The target is thioredoxin from Geodia cydonium.

Target sequence: MVNFLKTKADFDQALKDAGDKLVVIDFTASWCGPCQRIAPKYVEMAKEFPDVIFYKVDVDENDETAEAEKIQAMPTFKFYKSGKALSDYVQGANEAGLREKIKKNK

Starting antibody Fv, with VH and VL each numbered sequentially: VH: QVQLQESGAGLVKPSETLSLTCGVAGGGINIKIFSWIRQPPGKGLEWIGEIIGNETTNYNPSLKSRVTISVDTSKSQFSLKLSSVTAADTAVYYCARERVLEGGLKVLQYWGQGTLVTVSS VL: DIQMTQSPSILSASVGDRVTITCRASQSIKYGVAWYQQKPGKAPTLVIYDNNKLQSGVPSRFSGTESGTEFTLTISSLQPDDFATYYCQQSDPTSYTFGQGTKLEIK

The predicted pose of the binder on its target:
Amino acid sequence: MVNFLKTKADFDQALKDAGDKLVVIDFTASWCGPCQRIAPKYVEMAKEFPDVIFYKVDVDENDETAEAEKIQAMPTFKFYKSGKALSDYVQGANEAGLREKIKKNK
Amino acid sequence: QVQLQESGAGLVKPSETLSLTCGVAGGGINIKIFSWIRQPPGKGLEWIGEIIGNETTNYNPSLKSRVTISVDTSKSQFSLKLSSVTAADTAVYYCARERVLEGGLKVLQYWGQGTLVTVSS
Amino acid sequence: DIQMTQSPSILSASVGDRVTITCRASQSIKYGVAWYQQKPGKAPTLVIYDNNKLQSGVPSRFSGTESGTEFTLTISSLQPDDFATYYCQQSDPTSYTFGQGTKLEIK
């Protein structure tokens, strides 16, 4: 099970708590078909990579975070280490690409 | 914060096309849901239609044959075109941003100021 | 399409009164009802969503109920700021409908 970060404050705190571990965040919405189709695979990846921290942000419920992180399309997967966004990201329901970028950045 | 502002011609001739734009401040026009709503003077609210994530449009069945809603991502705007207008289309036109709650419930949480469009010879 | 029939069309009341506005759906609705307040010359503002949940900043004298296809908005002790027109609204996945409005006037 992958938890939602409900507020910008929760998002900021989650990044601080992660230290130097890789954090993956799925920016998603309930009305987004591709987002819902990849969601089960994202849960599988959370089990596959126990040394990586996984979260979700719902862009309607937490629009402050989505705006701050400059999300322009869904799903978008962003990567964070030491409280900072990495340049890598995955846009769209690209399961294989997401796995490859997790392996690369962990 | 999200801010919405309608713009366009306030006077349109009968049989022509009413055209409005809504400027959207804040982020993510492609990841939001927007609506147009109208209100004839002294009358109630009528939903015109919506655009979902710059992909899917849904229109009020009574207006569907005349309505087009679209997004211009580069200008952070979405627009309404209503063709073949008559005096019955005279109304205040609002743009709005929807909020989708858990379970799929949709509400019109953020509204523009509204702009009066008069259809007159 | 689901029709929302709102009553009364006009409601005259005094400050301090308890008032109730009713909205009836033509058939069962899947999602809850929202209520909007509109003052002259202004855009509507959300008051109640999901039948009975208050929007942030809305006074607790506002409440909502649901029973089958009947939905209500109640103001328990009417204040001067509450004189306005009220609309109910339902949404299904592909459309919205509003009630025709209730104008709440000072008596």

All structures and outcomes here come from comparing computed models of the interface, and none is measured.

## Mutant 1: VH I31N and I33M

As a result of VH I31N and I33M, much predicted affinity is lost against the starting design, which is the first reference. Both positions lie in CDR-H1, where VH I31 packs against target V59, I71, Q72, A73 and M74, and VH I33 against target W31. The mutant cannot be placed confidently on the target. A polar asparagine probably suits the largely hydrophobic patch poorly, but its effect cannot be separated from that of the methionine.

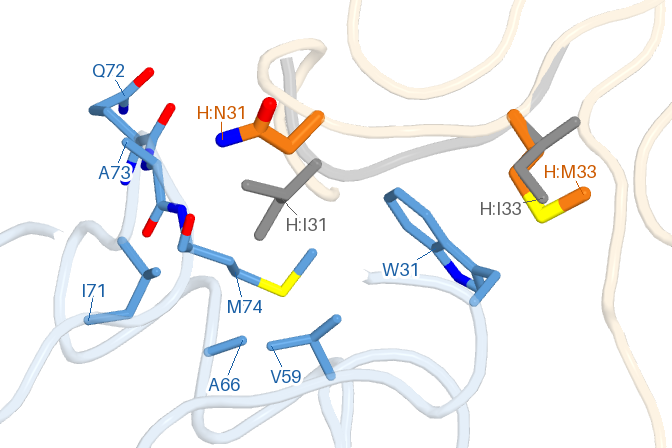
VH I31N and I33M laid onto the reference pose, with old side chains gray, new ones orange and target residues, including W31, V59 and I71, blue. Throughout, dashed lines are the polar contacts of just the one model drawn; the discussion ignores those that don't recur across predictions.

## Mutant 2: VH G28M and I31M

The predicted consequence of VH G28M and I31M is greatly weakened binding. In the reference, VH G28 in CDR-H1 only grazes target I71 and Q72, part of the patch that VH I31 covers. No reliable binding mode emerges for the mutant. Methionine keeps position 31 hydrophobic, so the branched shape of isoleucine may matter, or position 28 may lack room for a long side chain.

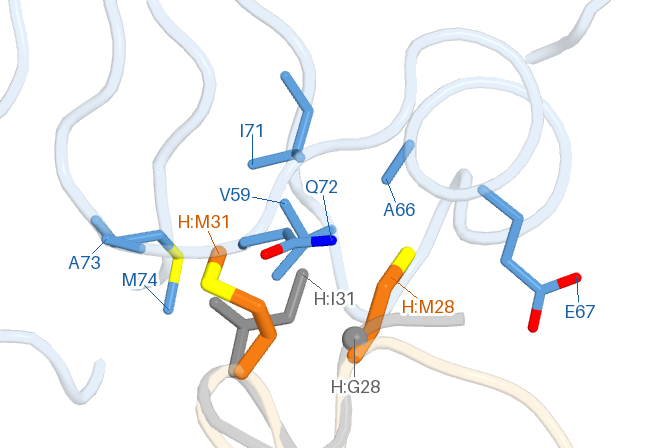
VH G28M and I31M with target residues including V59, I71, Q72 and M74.

## Mutant 3: VH N30L and I31V

If VH N30L and I31V are made, the binder is predicted to bind worse. Leucine replaces a polar CDR-H1 residue that lightly touches target Q72, and valine shortens VH I31 by one carbon. Retaining a branched hydrophobic residue may limit the loss, but the mutant's placement is uncertain and neither substitution is tested alone.

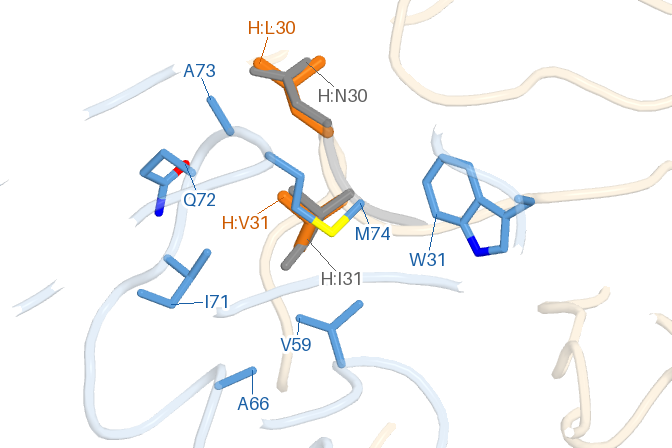
VH N30L and I31V with target residues including V59, I71, Q72 and M74.

## Mutant 4: VH G26R and I31P

Given VH G26R and I31P, the binder is expected to bind far worse. VH G26 in CDR-H1 makes only marginal contact with target E67. Arginine could in principle pair with that acid, but there is no trustworthy pose to show it. Proline restricts the backbone and has less reach than isoleucine, so it may disturb both the loop and its packing.

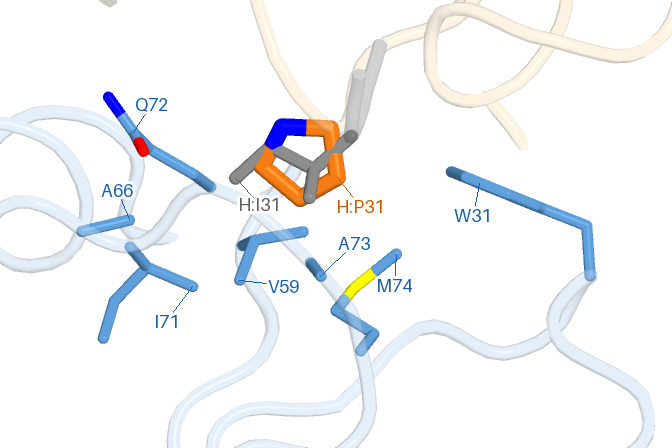
VH I31P with target residues including V59, I71, A73 and M74.

## Mutant 5: VH I33R and G53L

Predicted affinity after VH I33R and G53L is sharply reduced. In the reference, VH I33 rests against target W31, and VH G53 in CDR-H2 just reaches the same residue. The mutant's contacts are unresolved. A charge in place of a hydrophobic contact, or extra bulk beside the indole ring, could each account for the loss.

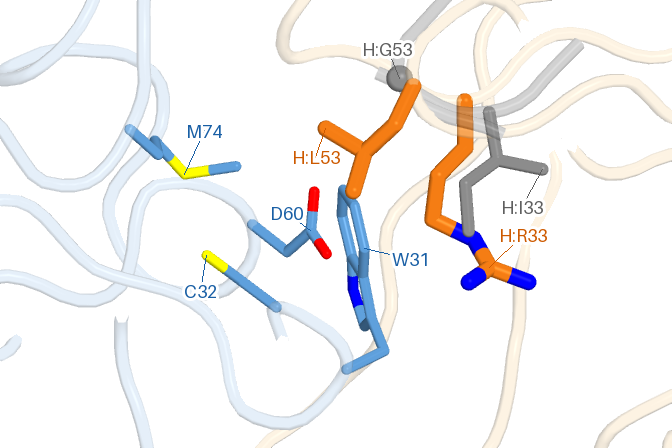
VH I33R and G53L with target W31, C32, D60 and M74.

## Mutant 6: VH G53Y and V100L

As a result of VH G53Y and V100L, a great deal of computed affinity is lost. Both positions border target W31, with VH V100 in CDR-H3 packed against it and VH G53 at its edge. The mutant settles into no dependable pose. Both substitutions add volume, which suggests crowding around the tryptophan.

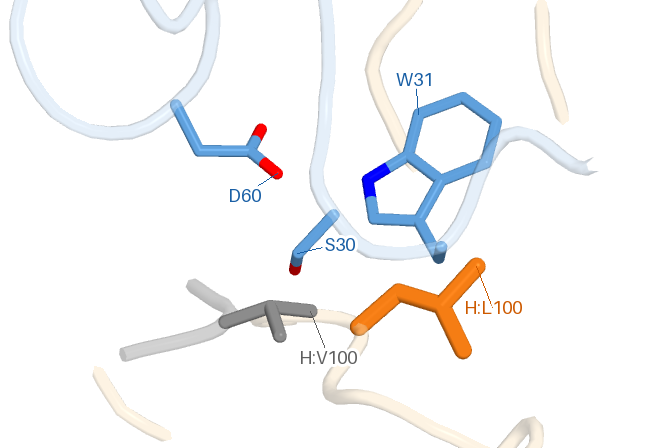
VH V100L with target S30, W31 and D60.

## Mutant 7: VH G28F and I31W

The modelled consequence of VH G28F and I31W is much weaker binding. Large aromatic residues replace the glycine and isoleucine beside target I71 and Q72, and the complex is no longer predicted with confidence. As with mutant 2, the inference is that hydrophobic side chains must also fit the space available to CDR-H1.

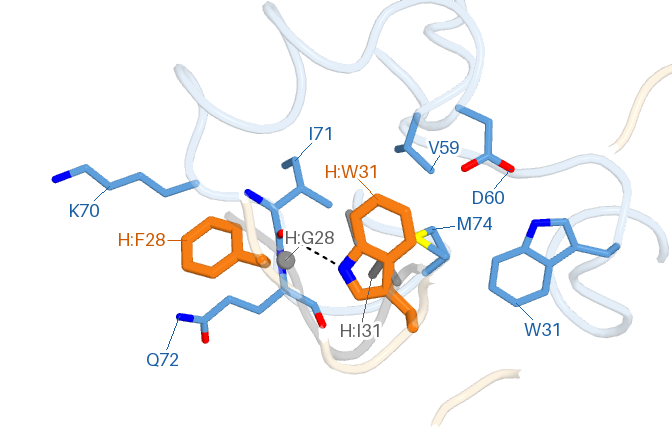
VH G28F and I31W with target residues including W31, V59, I71 and Q72.

## Mutant 8: VH G27K and R97N

If VH G27K and R97N are made, the binder is predicted to bind far worse. VH G27 in CDR-H1 has no stable target contact, whereas VH R97 in CDR-H3 forms a salt bridge with target D63. A short, neutral asparagine cannot reproduce that pairing. This is a plausible cause, though the mutant has no reliable pose and losing the glycine could also alter CDR-H1.

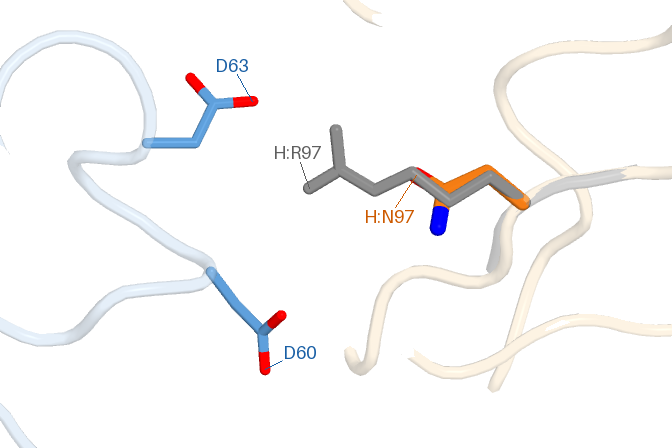
VH R97N laid onto the reference pose, with target D60 and D63.

## Mutant 9: VH G28S and K32Y

Given VH G28S and K32Y, the binder is expected to bind far better. VH S28 packs against target Q72, which the glycine only brushes. VH K32, also in CDR-H1, scarcely reaches target W31, while the tyrosine lies against target V59 and D63 and hydrogen-bonds to E67. VH R97 also gains a salt bridge to target E67.

Serine appears small enough to fit beside the glutamine, and tyrosine offers a ring and a hydroxyl to a surface that mixes hydrophobic and acidic residues. Their separate shares are unknown. Both are carried forward, and this mutant replaces the starting design as the reference.

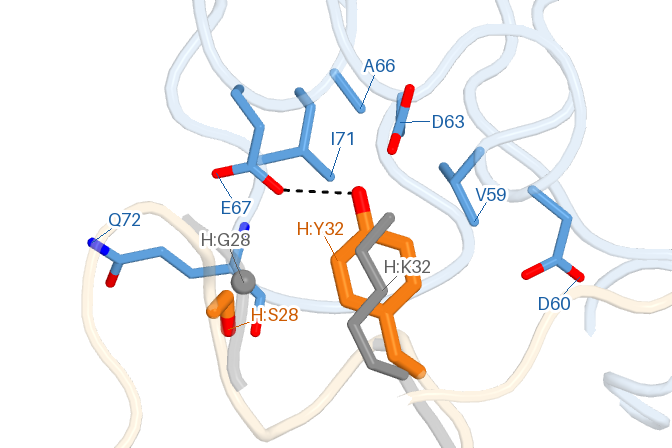
VH G28S and K32Y with target residues including V59, D63, E67 and Q72.

## Mutant 10: VH E98A and L101T

Predicted affinity after VH E98A and L101T is improved. Direct contacts at these CDR-H3 positions do not change: position 98 still skims target D60, and position 101 still has no steady partner. Between them, however, VH V100 gains a backbone hydrogen bond to target D60. Removing a negative charge near this acid may let the loop settle closer, although the threonine could also contribute. Both substitutions are carried forward into the new reference.

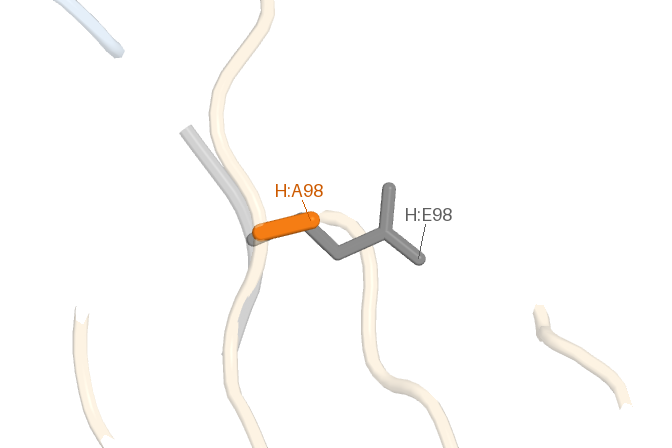
VH E98A, with no target residue close enough to be drawn.

## Mutant 11: VH G26A and R99N

As a result of VH G26A and R99N, much predicted affinity is lost relative to mutant 10. VH R99 in CDR-H3 packs against target D60, which asparagine hardly reaches, and VH A26 loses the glycine's faint contact with target E67. VH S28 also loses its packing and hydrogen bond with target Q72, and VH V100 its backbone hydrogen bond to target D60. A long, positive side chain probably suits this acidic stretch, but both loops lose contacts and either substitution may be responsible.

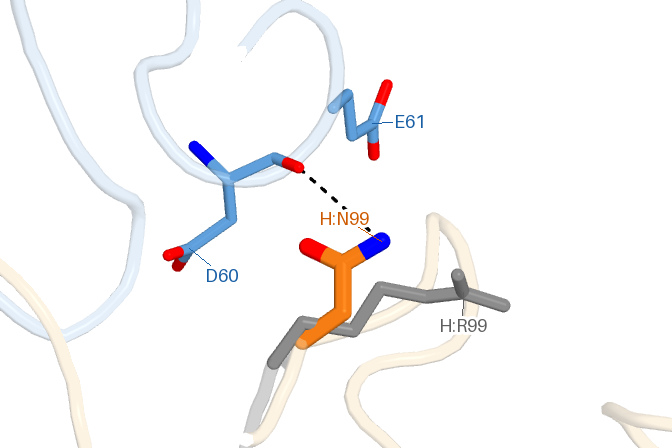
VH R99N with target D60 and E61.

## Mutant 12: VH N30R and I52Y

The computed consequence of VH N30R and I52Y is weakened binding. VH N30 hydrogen-bonds to the backbone of target Q72, whereas arginine makes only glancing contact. In CDR-H2, VH Y52 packs against target W31, as the isoleucine does. VH Y32 gains a hydrogen bond to the backbone of target V59, but VH S28 stops packing against target Q72 and VH V100 loses its backbone bond to target D60. The short amide at position 30 may be better placed to meet the target backbone.

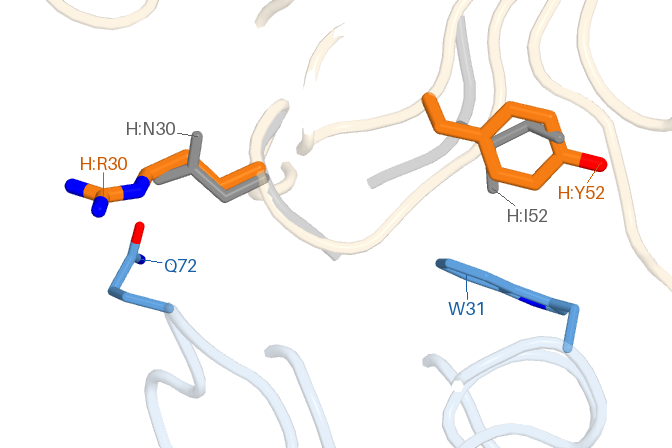
VH N30R and I52Y with target W31 and Q72.

## Mutant 13: VH R97L and V100N

If VH R97L and V100N are made, the binder is modelled to bind far worse. Leucine removes the charge that pairs with target D63, and asparagine puts a polar group where valine meets target W31. The new contacts cannot be assigned with confidence, but each substitution seems chemically mismatched to its part of the target.

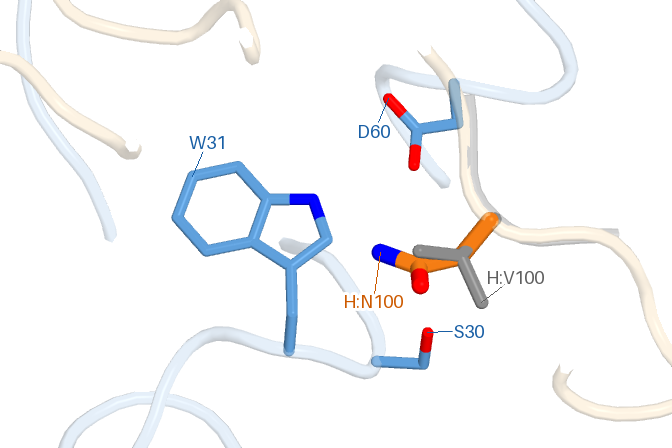
VH V100N laid onto the reference pose, with target S30, W31 and D60.

## Mutant 14: VH F34H and E102T

Given VH F34H and E102T, the binder is expected to bind worse. VH E102 in CDR-H3 sits near the like charge of target E61, and threonine removes that repulsion while packing against it. Position 34 in CDR-H1 has no stable target contact in either form, so direct contacts do not explain the result. VH S28 does lose its packing against target Q72, which may mean that VH F34 supports the loop from within.

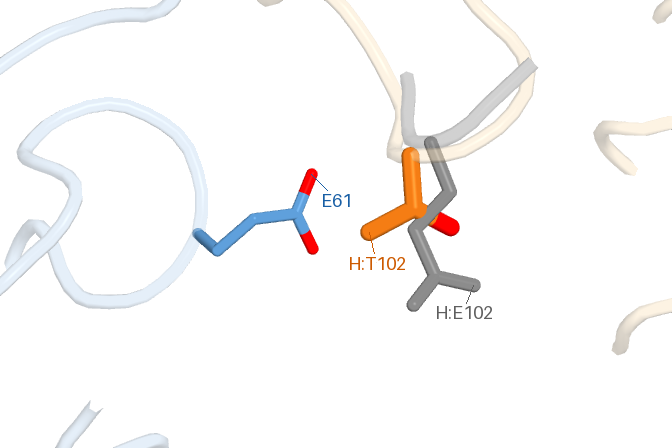
VH E102T with target E61.

## Mutant 15: VH I31M and R99W

Computed affinity after VH I31M and R99W is greatly reduced. The substitutions replace the isoleucine on the patch around target I71 and the arginine against target D60, and no credible pose remains. Methionine may fit the patch less snugly, while tryptophan brings bulk without positive charge to an acidic surface. Either could drive the loss.

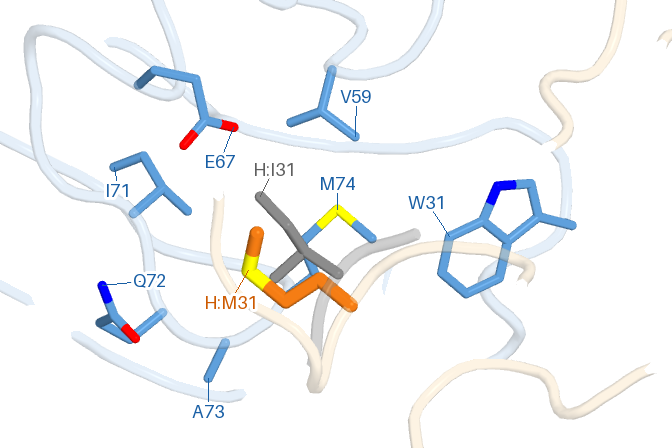
VH I31M laid onto the reference pose, with target residues including V59, I71 and M74.

## Mutant 16: VH I33T and Y110F

As a result of VH I33T and Y110F, predicted affinity falls steeply. Threonine does not maintain the packing of VH I33 against target W31. In CDR-H3, phenylalanine lacks the hydroxyl of VH Y110, and the hydrogen bond to target D63 gives way to slight contact. VH Y32 gains a hydrogen bond to the backbone of target V59 but stops packing against D63. At target Q72, VH S28 loses its packing and VH N30 its hydrogen bond. Together, the two substitutions appear to loosen CDR-H1 broadly.

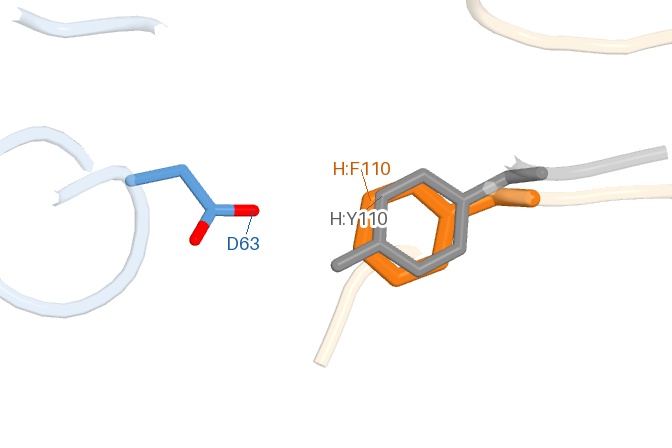
VH Y110F with target D63.

## Mutant 17: VH G26N and R97K

The predicted consequence of VH G26N and R97K is weakened binding. Lysine keeps the salt bridge to target D63, and asparagine, like glycine, only grazes target E67. The losses lie elsewhere: VH S28 gives up its hydrogen bond and packing with target Q72, and VH V100 no longer packs against target W31. The shape of the arginine or the flexibility of the glycine may help position the loops.

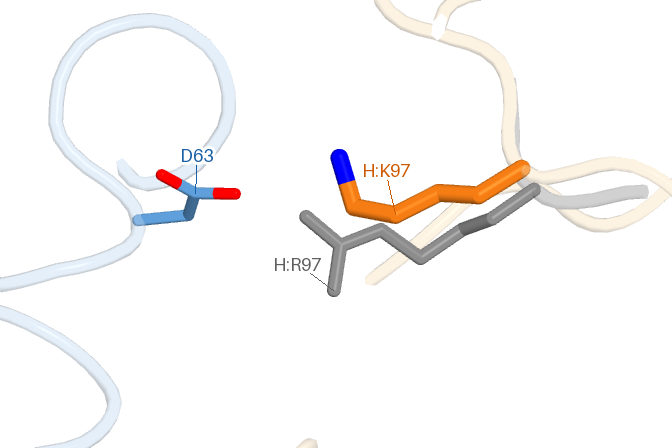
VH R97K with target D63.

## Final design

The best design overall is mutant 10, which carries VH G28S, K32Y, E98A and L101T, with VL unchanged. Its interface is modelled with confidence, and it is predicted to bind far better than the starting design.

Final sequence: VH: QVQLQESGAGLVKPSETLSLTCGVAGGSINIYIFSWIRQPPGKGLEWIGEIIGNETTNYNPSLKSRVTISVDTSKSQFSLKLSSVTAADTAVYYCARARVTEGGLKVLQYWGQGTLVTVSS VL: DIQMTQSPSILSASVGDRVTITCRASQSIKYGVAWYQQKPGKAPTLVIYDNNKLQSGVPSRFSGTESGTEFTLTISSLQPDDFATYYCQQSDPTSYTFGQGTKLEIK

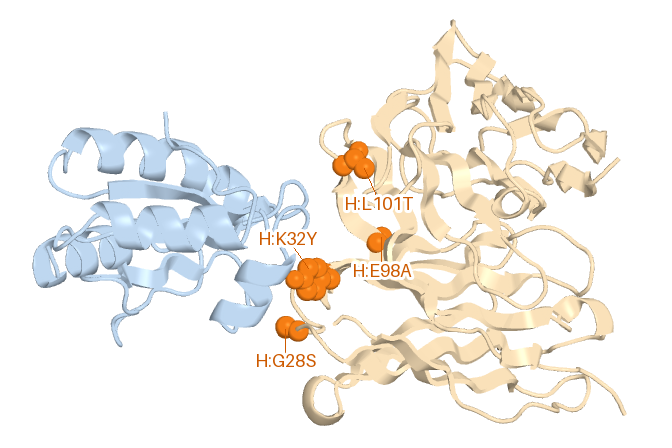
The whole final complex, with the target pale blue, the binder pale orange and side chains that differ from the start as orange spheres.

The predictions favor compact, branched hydrophobic side chains at two sites. VH I31 covers target V59, I71, Q72, A73 and M74, while VH I33, I52 and V100 gather around target W31. Beside these, they favor small polar residues, VH S28 and N30, that hydrogen-bond to target Q72, and an aromatic VH Y32 against target V59 and D63.

Along the acidic stretch, the favored arrangement has VH R97 salt-bridged and VH Y110 hydrogen-bonded to target D63. VH R99 and the backbone of VH V100 meet target D60, with a small neutral residue at VH position 98.

The predictions argue against replacing VH I31, adding bulk at VH G26, G28 or G53, putting polar or charged residues at VH positions 33 and 100, and giving up either of these arginines. They also suggest care with VH F34, although it has no steady target contact. Because every mutant pairs two substitutions, each preference at a single position remains an inference.